Mutating an antibody Fv against a thioredoxin family protein

The target was a thioredoxin family protein from Anaerolinea thermolimosa: MNVKILGSGCASCKSMYNDVTRIVARNGWEVEVEYIQDLEKILAYGVMATPVLVVDEKVAMLGRRGSSKIERVLREAIKMQIS

The starting Fv, with its heavy chain (HC) and light chain (LC) each numbered sequentially, was: VH: QVQLQQSGADLVRPGASVKLSCTASGFSFTQSIIHWVKQRPEQGLEWIGRIITSSGDTKYAPKFQDKATLTADTSSNTAYLQLSSLTSEDTAVYYCGRNPHPSSWGQGTTLTVSS VL: DIVMTQSQKLMSTSVGDRVSITCKASQILLNSVAWYQQKPGQSPKPLIYLATKRHTGVPDRFTGSGSGTDFTLTINNVQSDDLADYFCLQYQSVLRTFGAGTKLELK

Predicted starting complex, target first:
Amino acid sequence: MNVKILGSGCASCKSMYNDVTRIVARNGWEVEVEYIQDLEKILAYGVMATPVLVVDEKVAMLGRRGSSKIERVLREAIKMQIS
Amino acid sequence: QVQLQQSGADLVRPGASVKLSCTASGFSFTQSIIHWVKQRPEQGLEWIGRIITSSGDTKYAPKFQDKATLTADTSSNTAYLQLSSLTSEDTAVYYCGRNPHPSSWGQGTTLTVSS
Amino acid sequence: DIVMTQSQKLMSTSVGDRVSITCKASQILLNSVAWYQQKPGQSPKPLIYLATKRHTGVPDRFTGSGSGTDFTLTINNVQSDDLADYFCLQYQSVLRTFGAGTKLELK
């Protein structure tokens, strides 16, 4: 599973990235985490604001939410991988 | 219990190709991301690339894009590093490692390229 | 590429000392910095992840600190078993980059 945080470098963007990396580490999940700041790459996802959480190339969250919401989104994505 | 068992040392001639293996146990290989790292005494550690085993998706450092090919066989829980057009610069110890940084490392495979 | 610079290639110390090994990034990083220990003939051993967190089984005398571009591995009460090479790594980018390493030796 690949997880991207699309971020302009704002405080909420950094907070989402830090939440994601800590959640992934705490759960021992084998996921790739990237922080994407390149504007052209961000716009290619069709989003109008940052931060954005992208899971396996699909937008999963718009704007920073609480860490428990982030964990729930990631856990659901991992469950969908198990087949 | 997590283990990454790498293939034994290899001696090859310049211009040949070699395929190094990394067999996983103690974790879900099909849910894994495997990294490869090159080490030479004077050059330190160089990241070669990584493979997402479930999809076969690869990413390489620019220096290795024309040198290295990463593959995975989920039926044997084995990741492979193929090196082509070997030169003396390819003489090194090669490690595989489990994501994220990597966090678990194989014992390394020494490759010697000699005429 | 994000360059990780370890300015000191060699550090000499004594058992019981406090040693700080530094690593400077070519751009501001968030938290995805790791530290490794490597002894001759062995694979790298993970010490620190997320800049400050110790891996399981790593003694408390190893601490990671820093933010932005400046990251530090501190070894308190150095033991003879701590004589090794130490590497920093950034993993914020998929393209991982390592510092060149710092060798720790006894005086």
């Amino acid at each position: 599973m690949n997880v991207k945080i699309l971020g302009s470098g704002c405080a909420s963007c950094k907070s989402m990235y830090n939440d994601v990396t800590r959640i992934v580490a705490r759960n021992g999940w084998e996921v790739e985490v990237e922080y994407i700041q390149d504007l052209e790459k961000i716009l290619a996802y069709g989003v109008m604001a940052t931060p954005v959480l992208v899971v396996d190339e699909k937008v999963a969250m718009l704007g920073r939410r609480g860490s428990s919401k982030i964990e729930r989104v990631l856990r659901e994505a991992i469950k969908m991988q198990i087949s | 219990q997590v283990q990454l068992q790498q293939s034994g040392a290899d001696l090859v001639r310049p211009g040949a190709s070699v395929k190094l293996s990394c067999t996983a146990s103690g974790f879900s290989f099909t849910q894994s991301i495997i990294h490869w790292v090159k080490q030479r005494p004077e050059q330190g550690l160089e990241w070669i690339g990584r493979i997402i085993t479930s999809s076969g998706d690869t990413k390489y450092a620019p220096k290795f894009q024309d040198k290295a090919t990463l593959t995975a066989d989920t039926s044997s829980n084995t990741a492979y590093l193929q090196l082509s057009s070997l030169t003396s610069e390819d003489t090194a110890v090669y490690y595989c490692g489990r994501n994220p940084h990597p966090s678990s490392w194989g014992q390394g495979t020494t490759l010697t390229v000699s005429s | 590429d994000i360059v990780m610079t370890q300015s000191q290639k060699l550090m000499s110390t004594s058992v019981g000392d406090r040693v700080s090994i530094t690593c400077k990034a070519s751009q501001i990083l968030l938290n995805s910095v790791a530290w490794y220990q490597q002894k001759p003939g062995q694979s790298p051993k993970p010490l620190i992840y997320l800049a400050t967190k110790r891996h399981t089984g790593v003694p408390d005398r190893f601490t990671g600190s820093g933010s932005g571009t400046d990251f530090t591995l501190t070894i308190n009460n150095v033991q003879s078993d701590d004589l090794a090479d130490y590497f920093c790594l950034q993993y914020q980018s998929v393209l991982r980059t390592f510092g060149a390493g710092t060798k720790l030796e006894l005086k």

All structures and binding changes described here were computed predictions, not laboratory measurements.

1. The first candidate had leucine in place of HC Phe27, aspartate in place of HC Lys59 and threonine in place of LC Tyr49. Phe27 had no steady target contact, Lys59 grazed target Glu34, and the framework residue Tyr49 grazed target Ala25. The modelled interaction became much weaker. The binder shifted, bringing Thr49 against target Glu32 and losing contacts with target Val31 and Thr21. Any of the three mutations could have caused the shift, and the starting design remained the parent sequence.

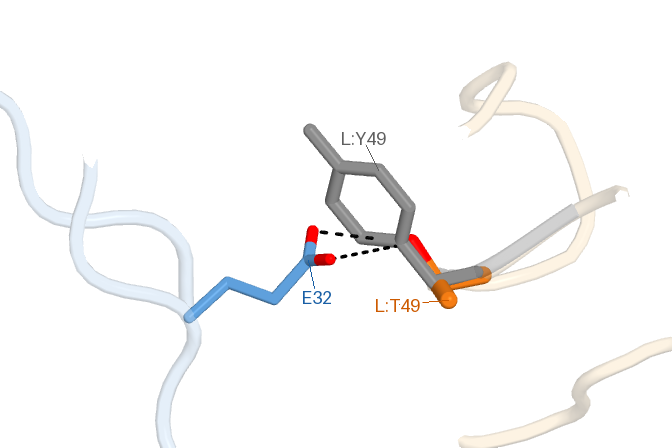
Threonine in place of LC Tyr49 near target Glu32, with the binders superimposed, the old side chain gray, the new one orange and target residues blue. Each close-up shows one of several predicted models, with close polar atoms joined by dashes; the text counts only contacts that most of the models share.

2. Next came leucine in place of HC Gln31, isoleucine in place of HC Pro102 and valine in place of LC Leu50. In CDR-H1, Gln31 brushed target Glu30, Gln81 and Ile82. Pro102 had no steady contact, while Leu50 in CDR-L2 rested on the target's helical Thr21 and Arg22. This candidate was superior by the score and became the parent sequence. Leu31 packed against Gln81 and Ile82, Val50 kept only Thr21, and Ile102 made no steady contact. Nonpolar packing by Leu31 plausibly helped, although its contribution was not isolated.

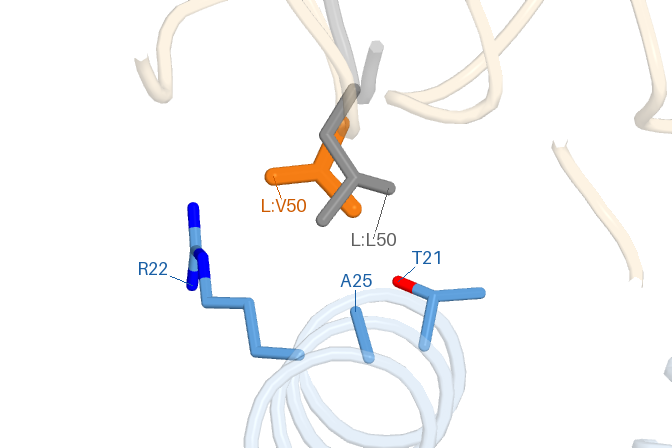
Valine in place of LC Leu50, with target Thr21, Arg22 and Ala25.

3. This candidate carried alanine in place of HC Ser32, which skimmed target Glu30, and leucine in place of HC Asn99, a CDR-H3 residue whose backbone hydrogen-bonded to Glu30. The pair was predicted to stabilize the complex, and both were carried forward. Ala32 still only skimmed Glu30, whereas Leu99 kept the backbone bond and added packing against the target loop at Gly28 and Glu30. Glycine leaves its backbone exposed, so a leucine lying over it may explain the gain.

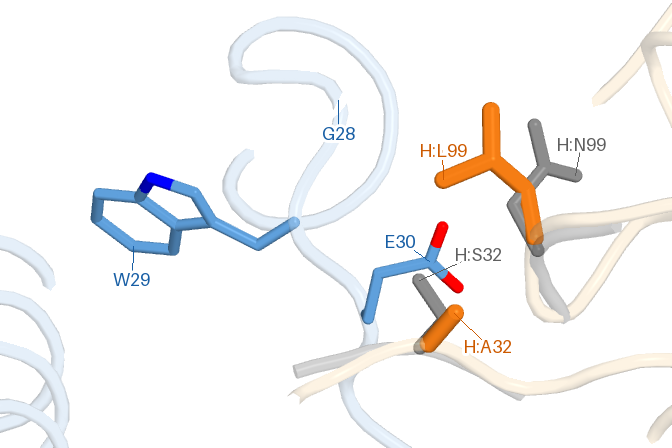
Leucine in place of HC Asn99 and alanine in place of HC Ser32, with target Gly28, Trp29 and Glu30.

4. Alanine in place of HC Phe27 was paired with leucine in place of HC Ile33. Phe27 lightly touched target Glu30. Ile33 made a backbone hydrogen bond to Glu30 and lay along Glu30, Val31 and Glu32, where the target loop enters a strand. The score was essentially unchanged, and the parent sequence stayed. Ala27 had no steady contact, and Leu33 kept the bond but packed only on Glu30. Apparently neither the ring nor isoleucine's exact shape was essential.

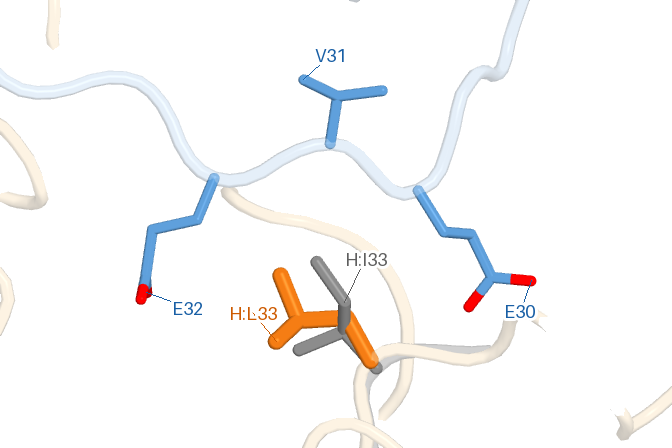
Leucine in place of HC Ile33, with target Glu30, Val31 and Glu32.

5. The light chain received aspartate in place of Ser32 and phenylalanine in place of Arg96. Ser32, in CDR-L1, packed against and hydrogen-bonded to target Tyr17, while Arg96, in CDR-L3, formed a salt bridge with target Glu32. These mutations were predicted to destabilize the complex severely and were dropped. No reliable binding pose emerged. Phenylalanine cannot pair with a carboxylate, and aspartate may have been costly to bury against Tyr17, so either could have been responsible.

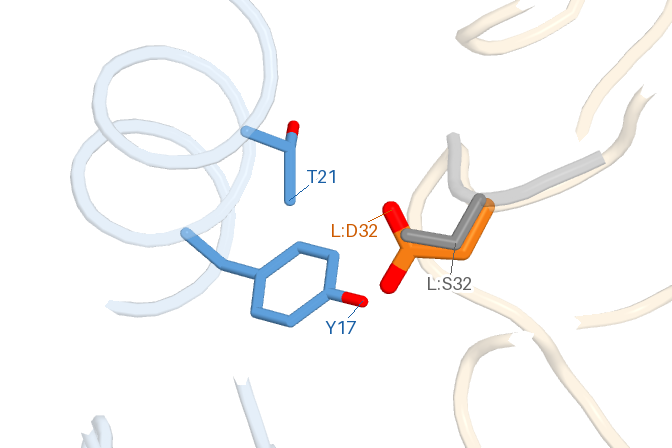
Aspartate in place of LC Ser32, overlaid on the parent complex with target Tyr17 and Thr21.

6. Glycine in place of HC Arg98 came with proline in place of LC Tyr49. The arginine, at the base of CDR-H3, formed a salt bridge with target Glu30, and the tyrosine now packed on target Ala25. The candidate was far inferior by the score and was discarded. The model could not place it with confidence. Besides removing two contacting side chains, the mutations may have disturbed the backbone, since glycine loosens a chain and proline constrains it.

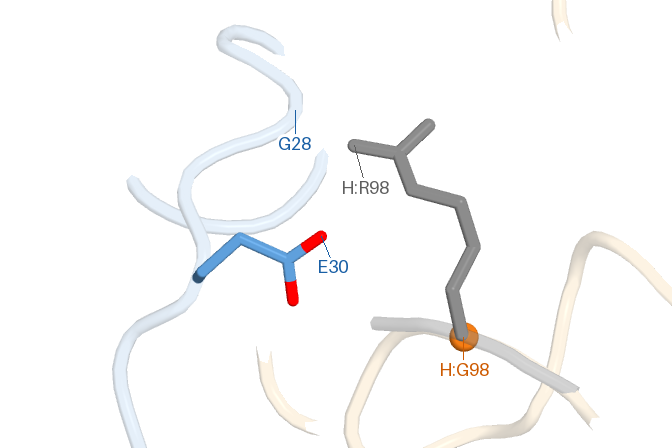
Glycine in place of HC Arg98, overlaid on the parent complex with target Gly28 and Glu30.

7. Here the mutations were valine in place of HC His101, which rested on target Ala25, and serine in place of LC Leu30, which nestled against target Lys14, Tyr17 and Tyr35. The modelled interaction weakened sharply, so neither was kept. There was no dependable pose to inspect. Two tyrosine rings and a lysine's carbon chain offer a largely nonpolar surface that serine would probably cover poorly, though the shorter side chain at HC 101 may also have mattered.

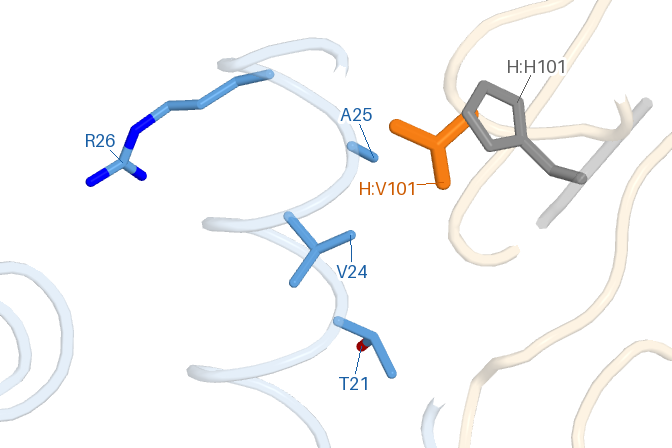
Valine in place of HC His101, overlaid on the parent complex with target Thr21, Val24, Ala25 and Arg26.

8. Aspartate in place of LC Asn31 accompanied leucine in place of LC Gln92. Asn31 hydrogen-bonded to Asn18 and Thr21 on the target helix, and Gln92 brushed target Tyr17, Val33, Glu34 and Tyr35. The combination was predicted to destabilize the complex and was set aside. Asp31 formed a salt bridge with target Arg22, and Leu92 packed on both tyrosines. However, the two hydrogen bonds disappeared, as did LC Val50's contact with Thr21 and LC Arg96's bridge to target Glu32. The new contacts seemingly did not repay those losses.

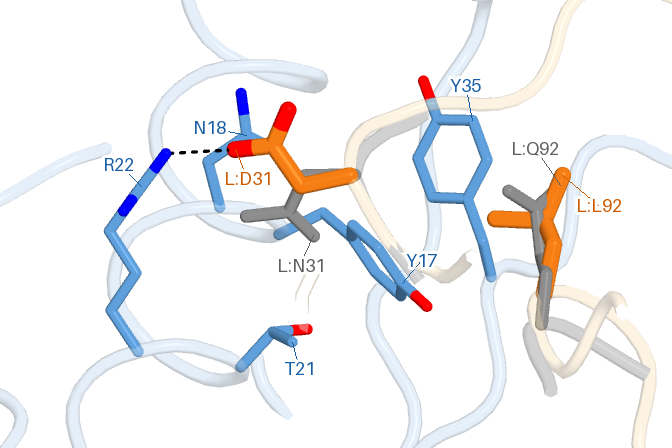
Aspartate in place of LC Asn31 and leucine in place of LC Gln92, with target Tyr17, Asn18, Thr21, Arg22 and Tyr35.

9. This candidate had valine in place of HC Ile33, which covered target Glu30 through Glu32, and phenylalanine in place of LC Tyr91, which grazed target Val33. By the score it was greatly inferior, and the parent sequence stood. Val33 of the HC kept only the backbone bond to Glu30, while Phe91 grazed target Tyr17. Leucine at HC 33 had surrendered some packing without penalty, so valine may have been too short, or the missing tyrosine hydroxyl mattered in a way the contacts did not reveal.

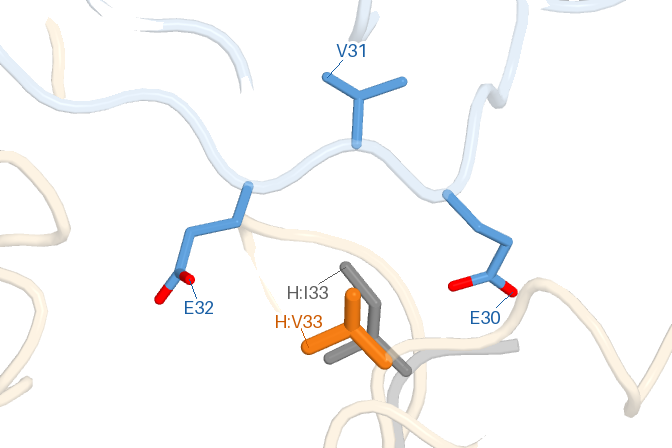
Valine in place of HC Ile33, with target Glu30, Val31 and Glu32.

10. Glutamate in place of HC Pro100 was combined with serine in place of LC Asn31. The CDR-H3 proline packed on target Val31, and the asparagine bonded to target Asn18 and Thr21. The modelled interaction held about level, and the parent sequence was retained. Glu100 had no steady contact, and Ser31 bonded only to Asn18. Some neighboring packing was lost, but HC Arg98 and LC Arg96 packed more closely on their partner glutamates, perhaps compensating.

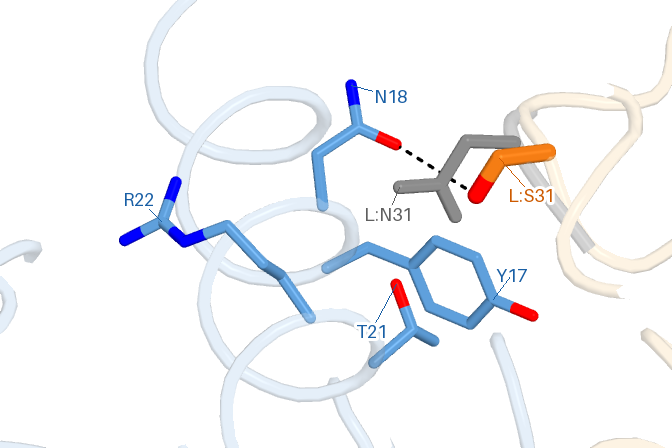
Serine in place of LC Asn31, with target Tyr17, Asn18, Thr21 and Arg22.

11. The next mutations were phenylalanine in place of HC Pro100, which sat on target Val31, and tyrosine in place of LC His55, which had no steady contact. The modelled interaction grew stronger, and this became the parent sequence. Phe100 packed along the target strand at Glu32 and Val33, and LC Asn31 gained a backbone hydrogen bond to target Asn18. Tyr55 made no steady contact, so the phenyl ring's broad nonpolar face was the likelier contributor, though it was not tested alone.

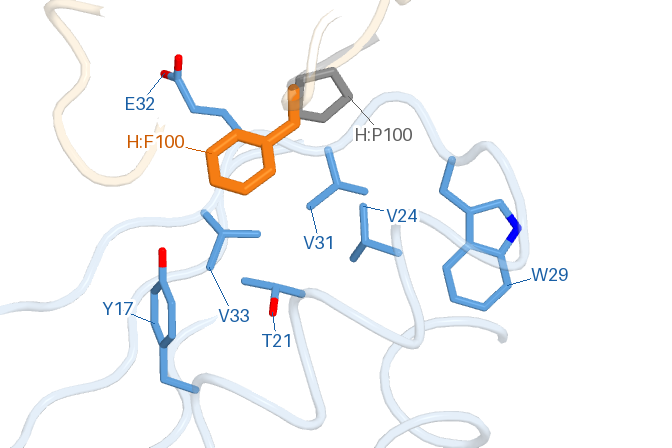
Phenylalanine in place of HC Pro100, with target Tyr17, Thr21, Val24, Trp29, Val31, Glu32 and Val33.

12. The heavy chain received serine in place of Leu31, which packed on target Gln81, and isoleucine in place of Leu99, which covered target Gly28 and Glu30. A large destabilization of the complex was predicted, and both were rejected. Ser31 only brushed Glu30 and Gln81, while Ile99 had no steady contact. Serine probably lacked the reach, and isoleucine, which branches nearer the backbone than leucine, may have had the wrong shape for the loop.

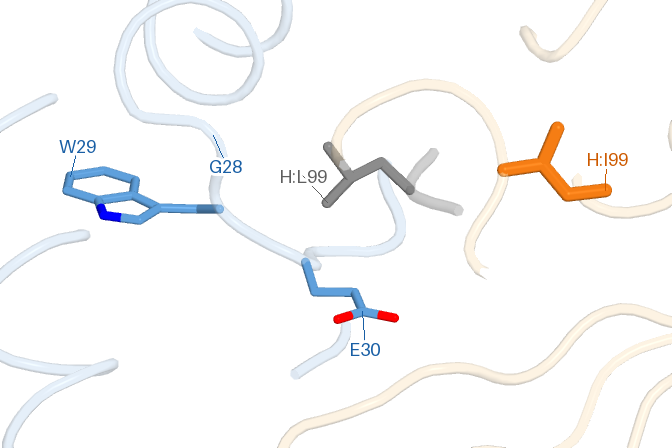
Isoleucine in place of HC Leu99, with target Gly28, Trp29 and Glu30.

13. This candidate combined glycine in place of HC Phe27, phenylalanine in place of HC Leu31 and histidine in place of LC Asn31. The old residues respectively grazed target Glu30, packed on target Gln81, and bonded to target Asn18 and Thr21. It proved inferior by the score and was not adopted. Phe31 still packed on Gln81, and His31 bonded to Asn18, Thr21 and Arg22, although LC Val50 lost Thr21. These contacts did not clearly explain the decline. Gly27, which had no steady contact, may have loosened CDR-H1.

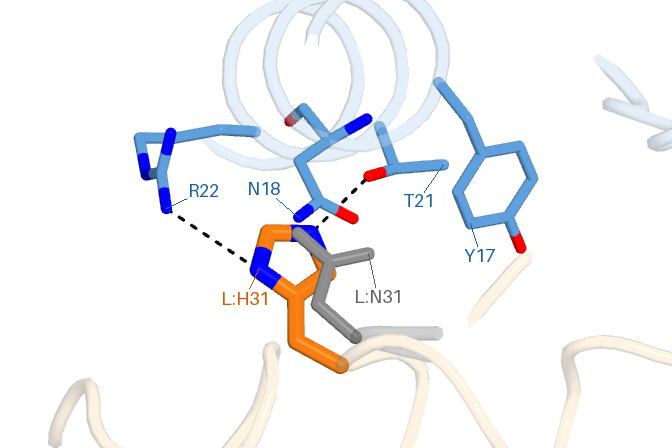
Histidine in place of LC Asn31, with target Tyr17, Asn18, Thr21 and Arg22.

14. Proline in place of HC Arg98, the salt-bridge partner of target Glu30, came with asparagine in place of LC Lys53, which brushed target Arg22. The modelled interaction was far weaker, leaving the parent sequence unchanged. The binder moved: Pro98 met target Met48, Asn53 had no steady contact, and HC Leu99 and Phe100 lost their hold on target Gly28, Glu32 and Val33. Together with candidate 6, this suggested that Arg98 anchored CDR-H3 through its charge, its backbone shape or both.

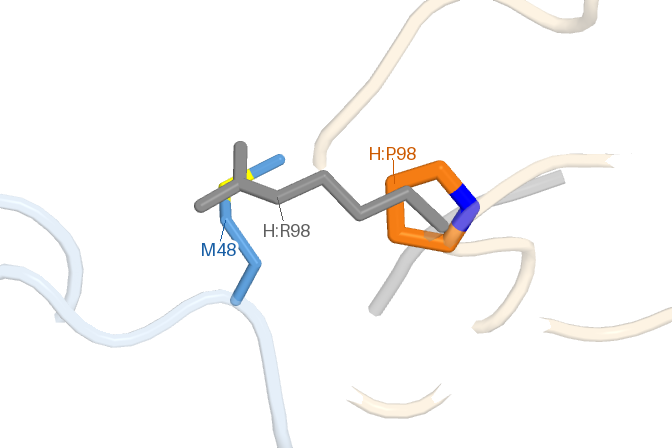
Proline in place of HC Arg98 near target Met48, with the binders superimposed.

15. Histidine in place of HC Phe100 was paired with lysine in place of LC Ser32. The phenylalanine lay on target Glu32 and Val33, and the serine bonded to target Tyr17. The pair was predicted to destabilize the complex greatly and was discarded. The binder docked differently, with Lys32 bridging to target Asp56 and His100 scarcely reaching Glu32. Since polar glutamate had been tolerated at HC 100 in candidate 10, suspicion fell more on a long, charged lysine crowding Tyr17.

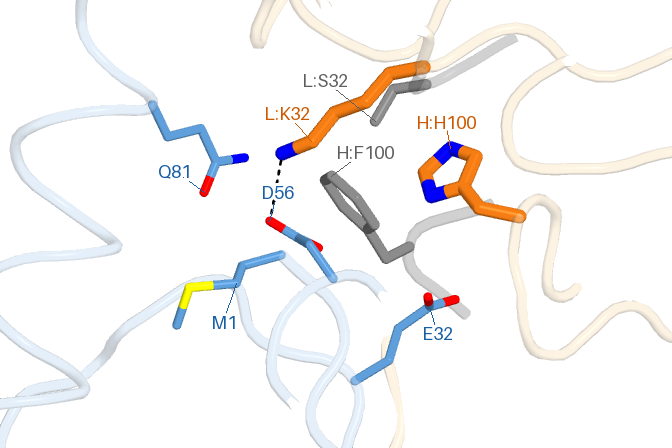
Histidine in place of HC Phe100 and lysine in place of LC Ser32, with the binders superimposed and target Met1, Glu32, Asp56 and Gln81 drawn.

16. This candidate carried proline in place of HC Ser28, valine in place of HC Phe100 and arginine in place of LC Leu30. Ser28 grazed target Glu30, Phe100 covered target Glu32 and Val33, and Leu30 packed on target Lys14, Tyr17 and Tyr35. It was markedly inferior by the score and was dropped. No trustworthy pose was found. Arginine would bring positive charge beside Lys14 and, like serine earlier, make a nonpolar contact polar, but the other mutations could have contributed.

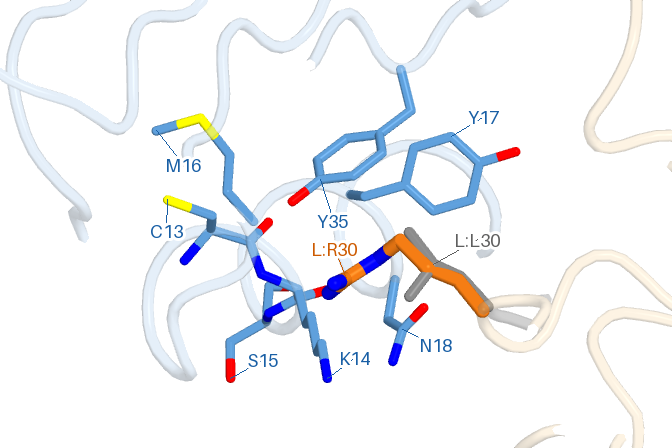
Arginine in place of LC Leu30, overlaid on the parent complex with target Cys13 through Asn18 and Tyr35.

Candidate 11 was the best overall, with a confidently modelled interface and a predicted interaction far stronger than at the start. It had acquired HC Leu31, Ala32, Leu99, Phe100 and Ile102, plus LC Val50 and Tyr55.

Its sequence was: VH: QVQLQQSGADLVRPGASVKLSCTASGFSFTLAIIHWVKQRPEQGLEWIGRIITSSGDTKYAPKFQDKATLTADTSSNTAYLQLSSLTSEDTAVYYCGRLFHISSWGQGTTLTVSS VL: DIVMTQSQKLMSTSVGDRVSITCKASQILLNSVAWYQQKPGQSPKPLIYVATKRYTGVPDRFTGSGSGTDFTLTINNVQSDDLADYFCLQYQSVLRTFGAGTKLELK

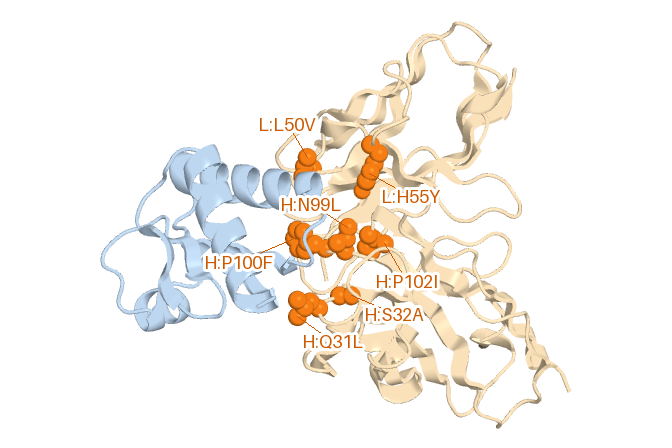
The whole final complex, with the target pale blue, the binder pale orange and side chains differing from the start as orange spheres.

Along the target's loop and strand, the predictions favored arginines facing the glutamates: HC Arg98 for Glu30, and HC Arg50 and LC Arg96 for Glu32. Around these they favored nonpolar packing, with leucine at HC 99 over Gly28 and Glu30, isoleucine or leucine at HC 33, phenylalanine at HC 100 on Glu32 and Val33, and leucine at HC 31 against Gln81.

On the target helix, they favored leucine at LC 30 against Lys14, Tyr17 and nearby Tyr35. Small, neutral hydrogen-bonding residues suited the next two positions, with LC Asn31 facing Asn18 and Thr21, and LC Ser32 facing Tyr17. LC Val50 covered Thr21, while the rings of LC Tyr49 and HC His101 covered Ala25.

The predictions disfavored candidates that removed HC Arg98 or LC Arg96, put a charge at LC 32, made LC 30 polar, replaced LC Tyr49, or put valine at HC 33 or isoleucine at HC 99. Because every candidate carried several mutations, these preferences remained inferences from combinations.